Nanobody design against the Spo0A C-terminal domain

The target is the sporulation initiation factor Spo0A C-terminal domain-containing protein from unclassified Anaerotruncus.

Target sequence: MTETPLQPIYSLKELLRILHISKAYDGYPLLVTAVELAMEDEDRLLRVTKLLYPEIARRHGTSTVCVQKNLRKVIAVCWEHDGKNRIQAISGLCYEQKPTPEIFIGILADYMEKIQRGGKSR

Starting nanobody, numbered sequentially: QVQLVESGGGLVQPRGSLRLSCAASGFILGFLGMSWYRQAPGKEREMVSTIRFLGGRTNYSDSVKGRFTISRDNAKNTVYLHMNSLKPEDTAVYYCNARSSGENPWGQGTQVTVSS

All structures and effects of sequence changes here are inferred from predictions, not measured.

Trial 1. The changes are L29G+G30N+M34V+G102S. In CDR1, L29 lies against target L93 and Y95 and G30 grazes target I103, while M34 and CDR3's G102 have no steady contact. The variant is predicted to bind better and becomes the parent sequence. The G29 backbone hydrogen-bonds to target Y95, N30 brushes Y95 and I103, and framework N74 now meets target L93. Removing the leucine may let the loop settle closer, though this trial cannot separate the changes.

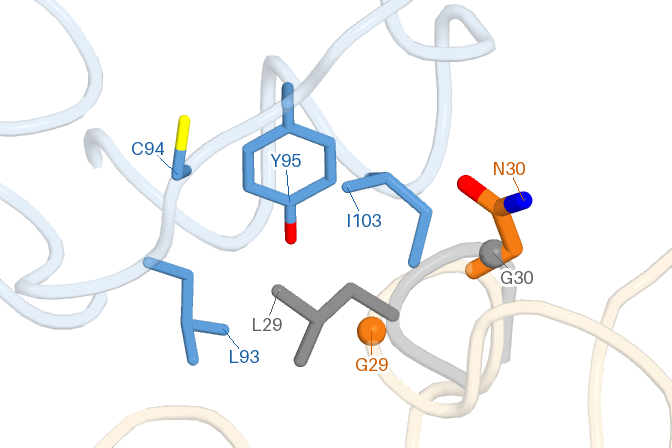
L29G and G30N beside target L93, C94, Y95 and I103, with old side chains gray, new ones orange and target residues blue. Dashes in these pictures mark polar contacts in a single prediction; only those that persist from model to model count as bonds in the text.

Trial 2. F27M+G29D+G55D+S100K alters all three loops. F27 rests on target Y95, the G29 and G55 backbones hydrogen-bond to target Y95 and D110 respectively, and S100 skims target L46. The modelled interface deteriorates sharply, and the changes are dropped. No reliable binding pose emerges. An aspartate beside target D110 could be repelled, but any of the changes may be responsible.

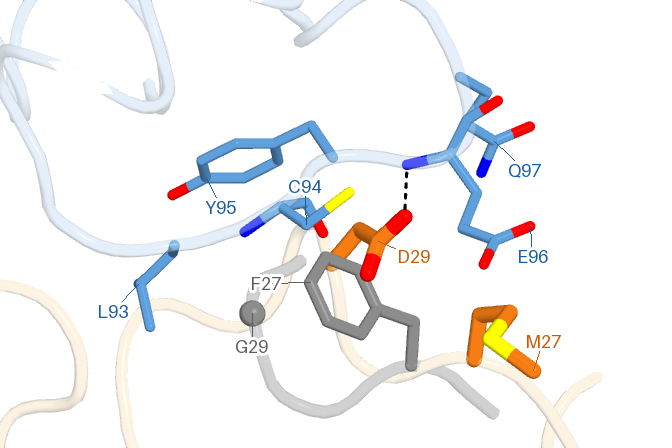
G29D and F27M with target L93, C94, Y95, E96 and Q97.

Trial 3. F53I replaces a CDR2 phenylalanine that has no steady contact with the target. It ranks better and is carried forward. I53 only grazes target L93, and the bond from G55 to target D110 disappears, so the contacts do not readily explain the gain.

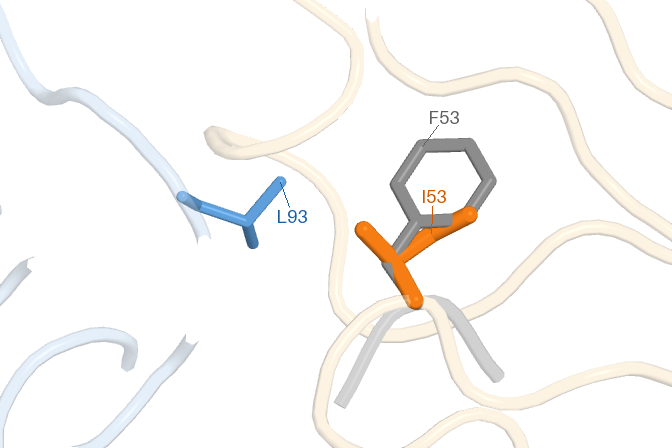
F53I near target L93.

Trial 4. F27P removes the CDR1 ring that lies against target C94 and Y95. The variant comes out far behind in the prediction and is discarded. Proline just brushes C94 and loses Y95. The lost aromatic contact is a likely cause, perhaps compounded by proline's constraint on the backbone.

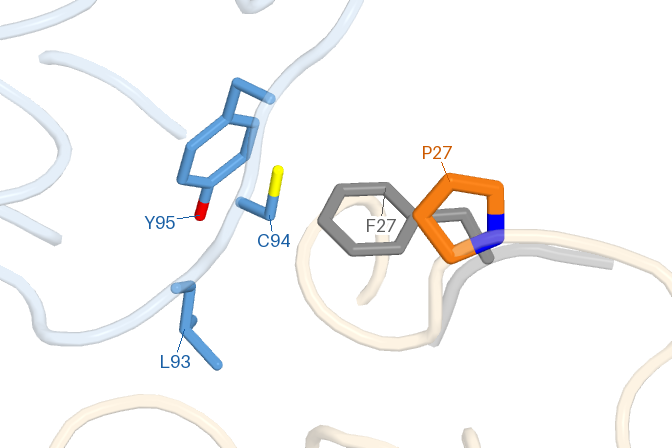
F27P beside target L93, C94 and Y95.

Trial 5. G55L adds a side chain where CDR2 lightly touches target D110 and K114. This is predicted to diminish binding, so G55 stays. L55 lies against target D110, E113 and K114 and hydrogen-bonds to D110 through its backbone, but binder R52 loses a salt bridge to E113. Covering charged residues with a hydrophobic group may cost more than the extra contact returns.

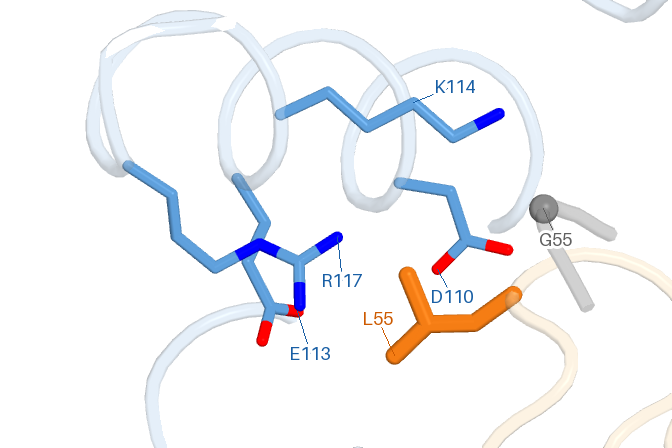
G55L with target D110, E113, K114 and R117.

Trial 6. G29L restores the starting leucine in place of the glycine whose backbone bonds to target Y95. It ranks far worse and is not kept. L29 retains that bond and touches target L93 and Y95, and binder S101 gains a backbone bond to target E102. However, binder N74, L54 and R52 lose their contacts with target L93, D110 and E113, respectively. The bulk seems to shift the whole nanobody, suggesting that glycine contributed to the gain in trial 1.

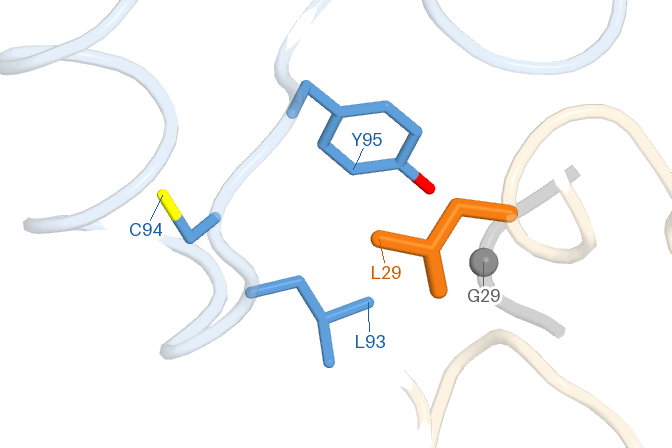
G29L beside target L93, C94 and Y95.

Trial 7. The changes are G29M+R52I+R99G+S101H. G29 bonds to target Y95, and R52 in CDR2 forms salt bridges with target E42 and E113. In CDR3, R99 rests on target L46 and S101 hydrogen-bonds to target E102. Predicted binding is much worse, and the parent sequence stands. The model finds no dependable pose. Bulk at 29 and the lost charge at 52 are both plausible causes, but neither is isolated.

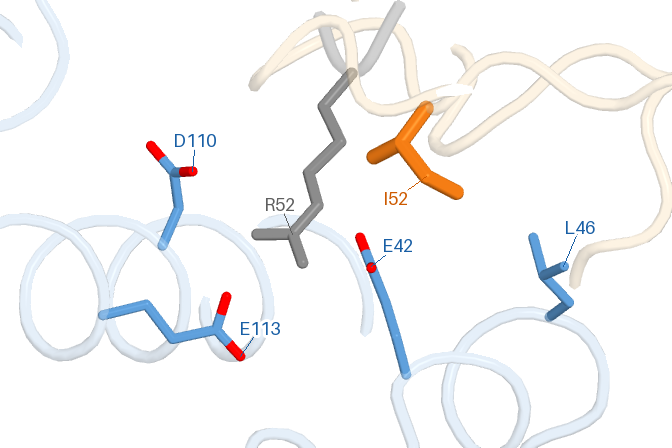
R52I with target E42, L46, D110 and E113.

Trial 8. L32R+I53V+R99M+S100T includes the CDR1 leucine that nestles against target L45, L46 and I103. I53 grazes target L93, while R99 and, more lightly, S100 touch target L46. This combination falls far behind in the prediction and is set aside. Its placement on the target is uncertain. Putting a charged arginine into a hydrophobic patch is a likely problem, although the other changes may contribute.

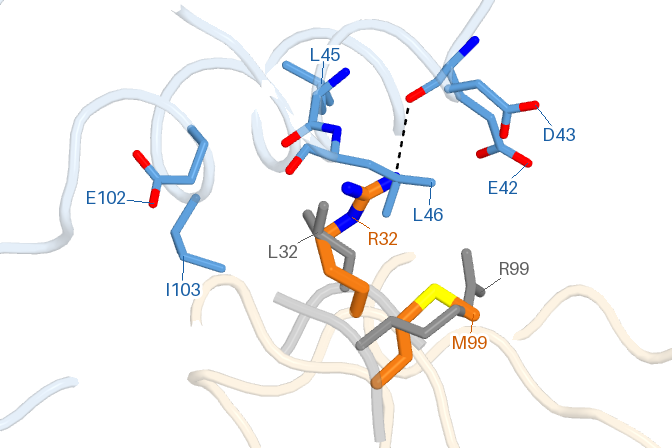
L32R and R99M with target E42, D43, L45, L46, E102 and I103.

Trial 9. F27L puts an aliphatic side chain in place of the ring touching target C94 and Y95. The variant is predicted to bind worse, so F27 remains. Leucine keeps Y95 but loses C94. It costs less than proline did, which suggests that hydrophobic bulk helps here and that the broader ring covers this loop best.

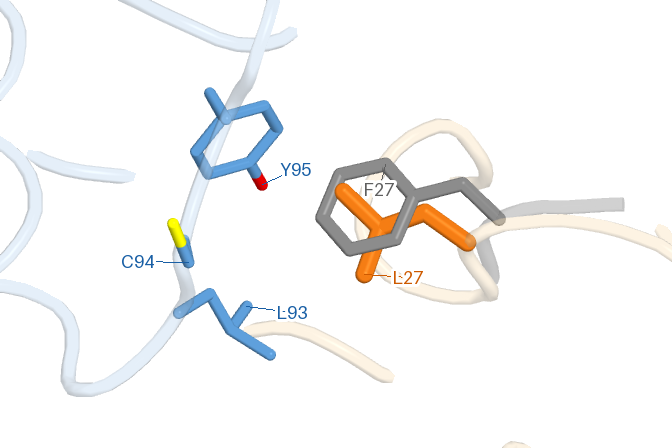
F27L beside target L93, C94 and Y95.

Trial 10. R52Y replaces the arginine that lies along target E42 and pairs with target E42 and E113. The modelled interface deteriorates, and the change is dropped. Tyrosine still touches E42 but cannot form salt bridges, while binder L54 trades target D110 for I103. This acidic surface appears to favor a positive charge.

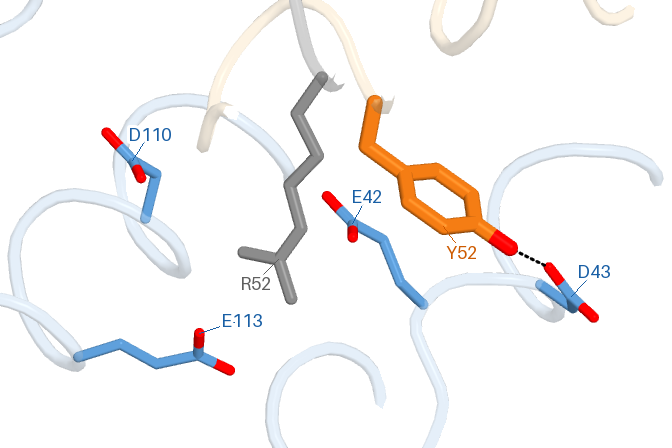
R52Y with target E42, D43, D110 and E113.

Trial 11. I53V shortens the CDR2 side chain that skims target L93. It ranks about the same, and the parent sequence keeps isoleucine. Valine makes the same faint contact, so the missing carbon seems unimportant. This also makes I53V an unlikely cause of the drop in trial 8.

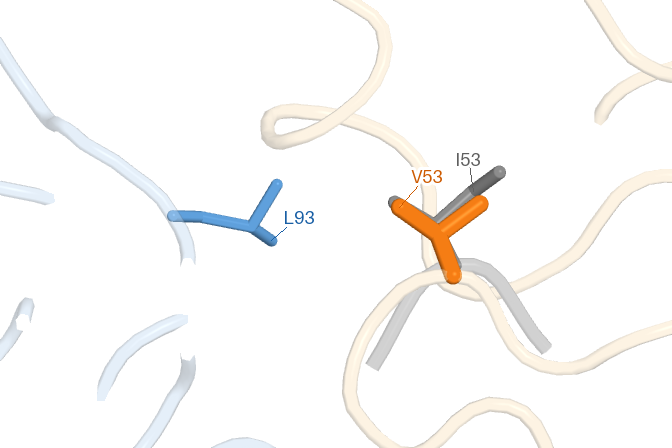
I53V near target L93.

Trial 12. G33V adds a branched side chain at a CDR1 position with no steady target contact. The change is predicted to boost binding and joins the parent sequence. V33 itself only brushes target L46, but binder L32 now reaches target E102, R52 pairs with target D43 instead of E113, and R57 gains a salt bridge to target E42. Binder R57 also no longer sits close to the like-charged target R117, while S101 loses a hydrogen bond to target E102. The benefit is probably indirect, through a shift that matches charges better.

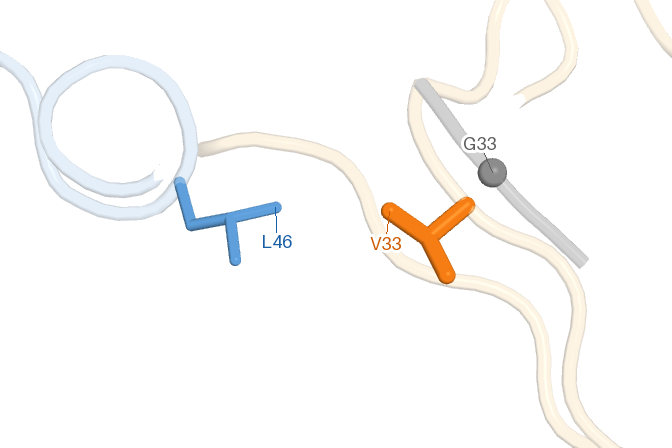
G33V near target L46.

Trial 13. N104D introduces a negative charge at a CDR3 position that has no steady contact with the target. Predicted binding is essentially unchanged, and N104 stays. The aspartate makes no steady contact either, so it is probably too distant to matter.

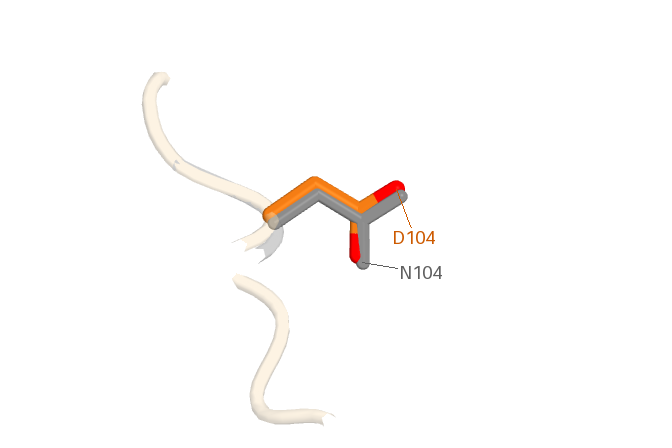
N104D, with no target residue close enough to be drawn.

Trial 14. R52Y returns, now in a parent sequence where R52 forms salt bridges with target E42 and D43. It comes out behind in the prediction and is not adopted. Y52 touches E42 and hydrogen-bonds to D43, while binder S101 loses its hold on target V48 and gains a hydrogen bond to E102. As in trial 10, a neutral side chain seems a poor substitute for the charge.

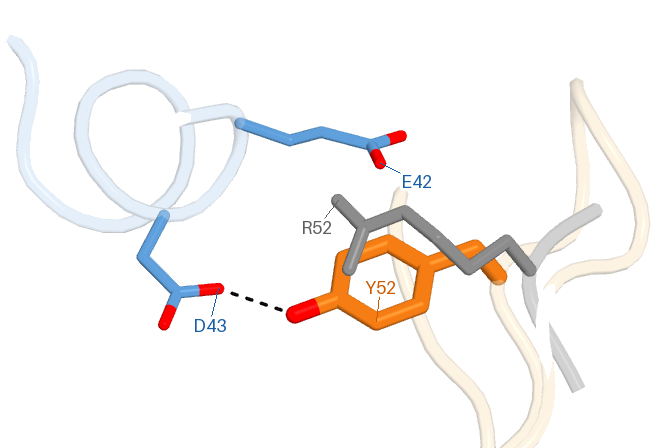
R52Y with target E42 and D43.

Trial 15. The changes are N30L+R52H+L54H+R99W. N30 grazes target Y95 and I103, R52 pairs with target E42 and D43, L54 sits against target G106 and I107, and R99 rests on target L46. The variant ranks far worse and is discarded. It has no reliable pose. The mostly neutral histidines could weaken both the salt bridges and the hydrophobic contact of CDR2, though the loss cannot be assigned to one change.

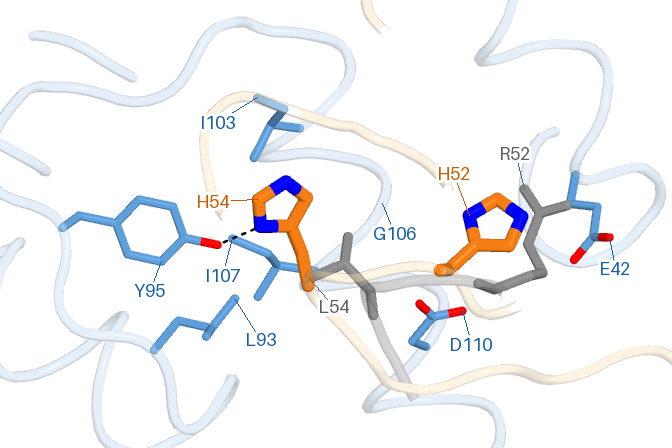
L54H and R52H with target E42, L93, Y95, I103, G106, I107 and D110.

Trial 16. G29F+N30T+S100I+S101T enlarges several small residues. G29 bonds to target Y95, N30 brushes target Y95 and I103, and S100 skims target L46 and E102. S101 touches and hydrogen-bonds to both target V48 and E102. The modelled interface deteriorates greatly, leaving the parent sequence unchanged. No trustworthy pose is found. Crowding at 29 would fit trial 6, but the CDR3 changes may also interfere.

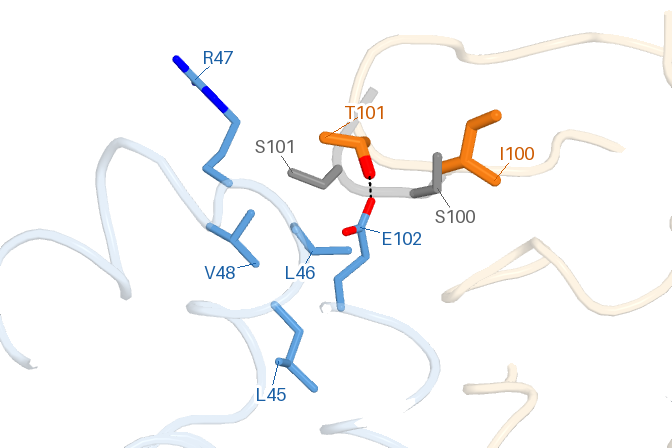
S101T and S100I with target L45, L46, R47, V48 and E102.

The best design comes from trial 12 and carries L29G+G30N+G33V+M34V+F53I+G102S. It ranks far better than the start, and its interface is predicted with confidence.

Final sequence: QVQLVESGGGLVQPRGSLRLSCAASGFIGNFLVVSWYRQAPGKEREMVSTIRILGGRTNYSDSVKGRFTISRDNAKNTVYLHMNSLKPEDTAVYYCNARSSSENPWGQGTQVTVSS

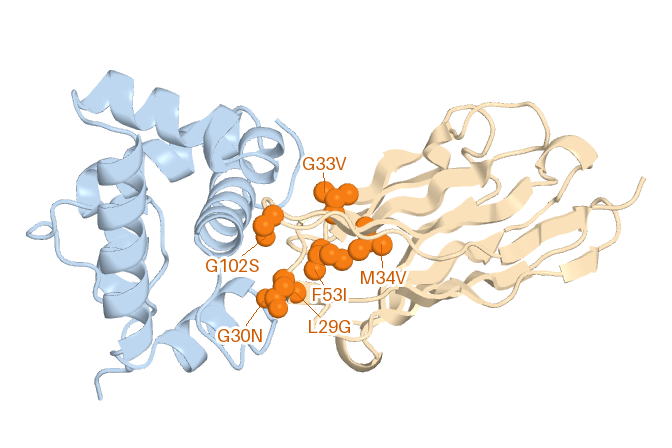
The final complex, with the target pale blue, the binder pale orange and side chains that differ from the start as orange spheres.

Against this target, the predictions favor an aromatic ring at binder position 27 to cover target C94 and Y95, and glycine at 29, whose backbone bonds to Y95. Framework N74 meets target L93 nearby. At the acidic pair E42 and D43, they favor arginine at binder 52, with R57 also pairing with E42. Valine at 33 and isoleucine or valine at 53 are favored despite little direct contact.

The modelled interface also rests on binder L32 against target L45, L46, E102 and I103, L54 against target G106 and I107, R99 against target L46, and S101 hydrogen-bonding to target V48 and E102. These binder residues change only in combinations, so the case for keeping each is less direct. The predictions argue against bulk at 29, leucine or proline at 27, leucine at 55 and loss of the positive charge at 52.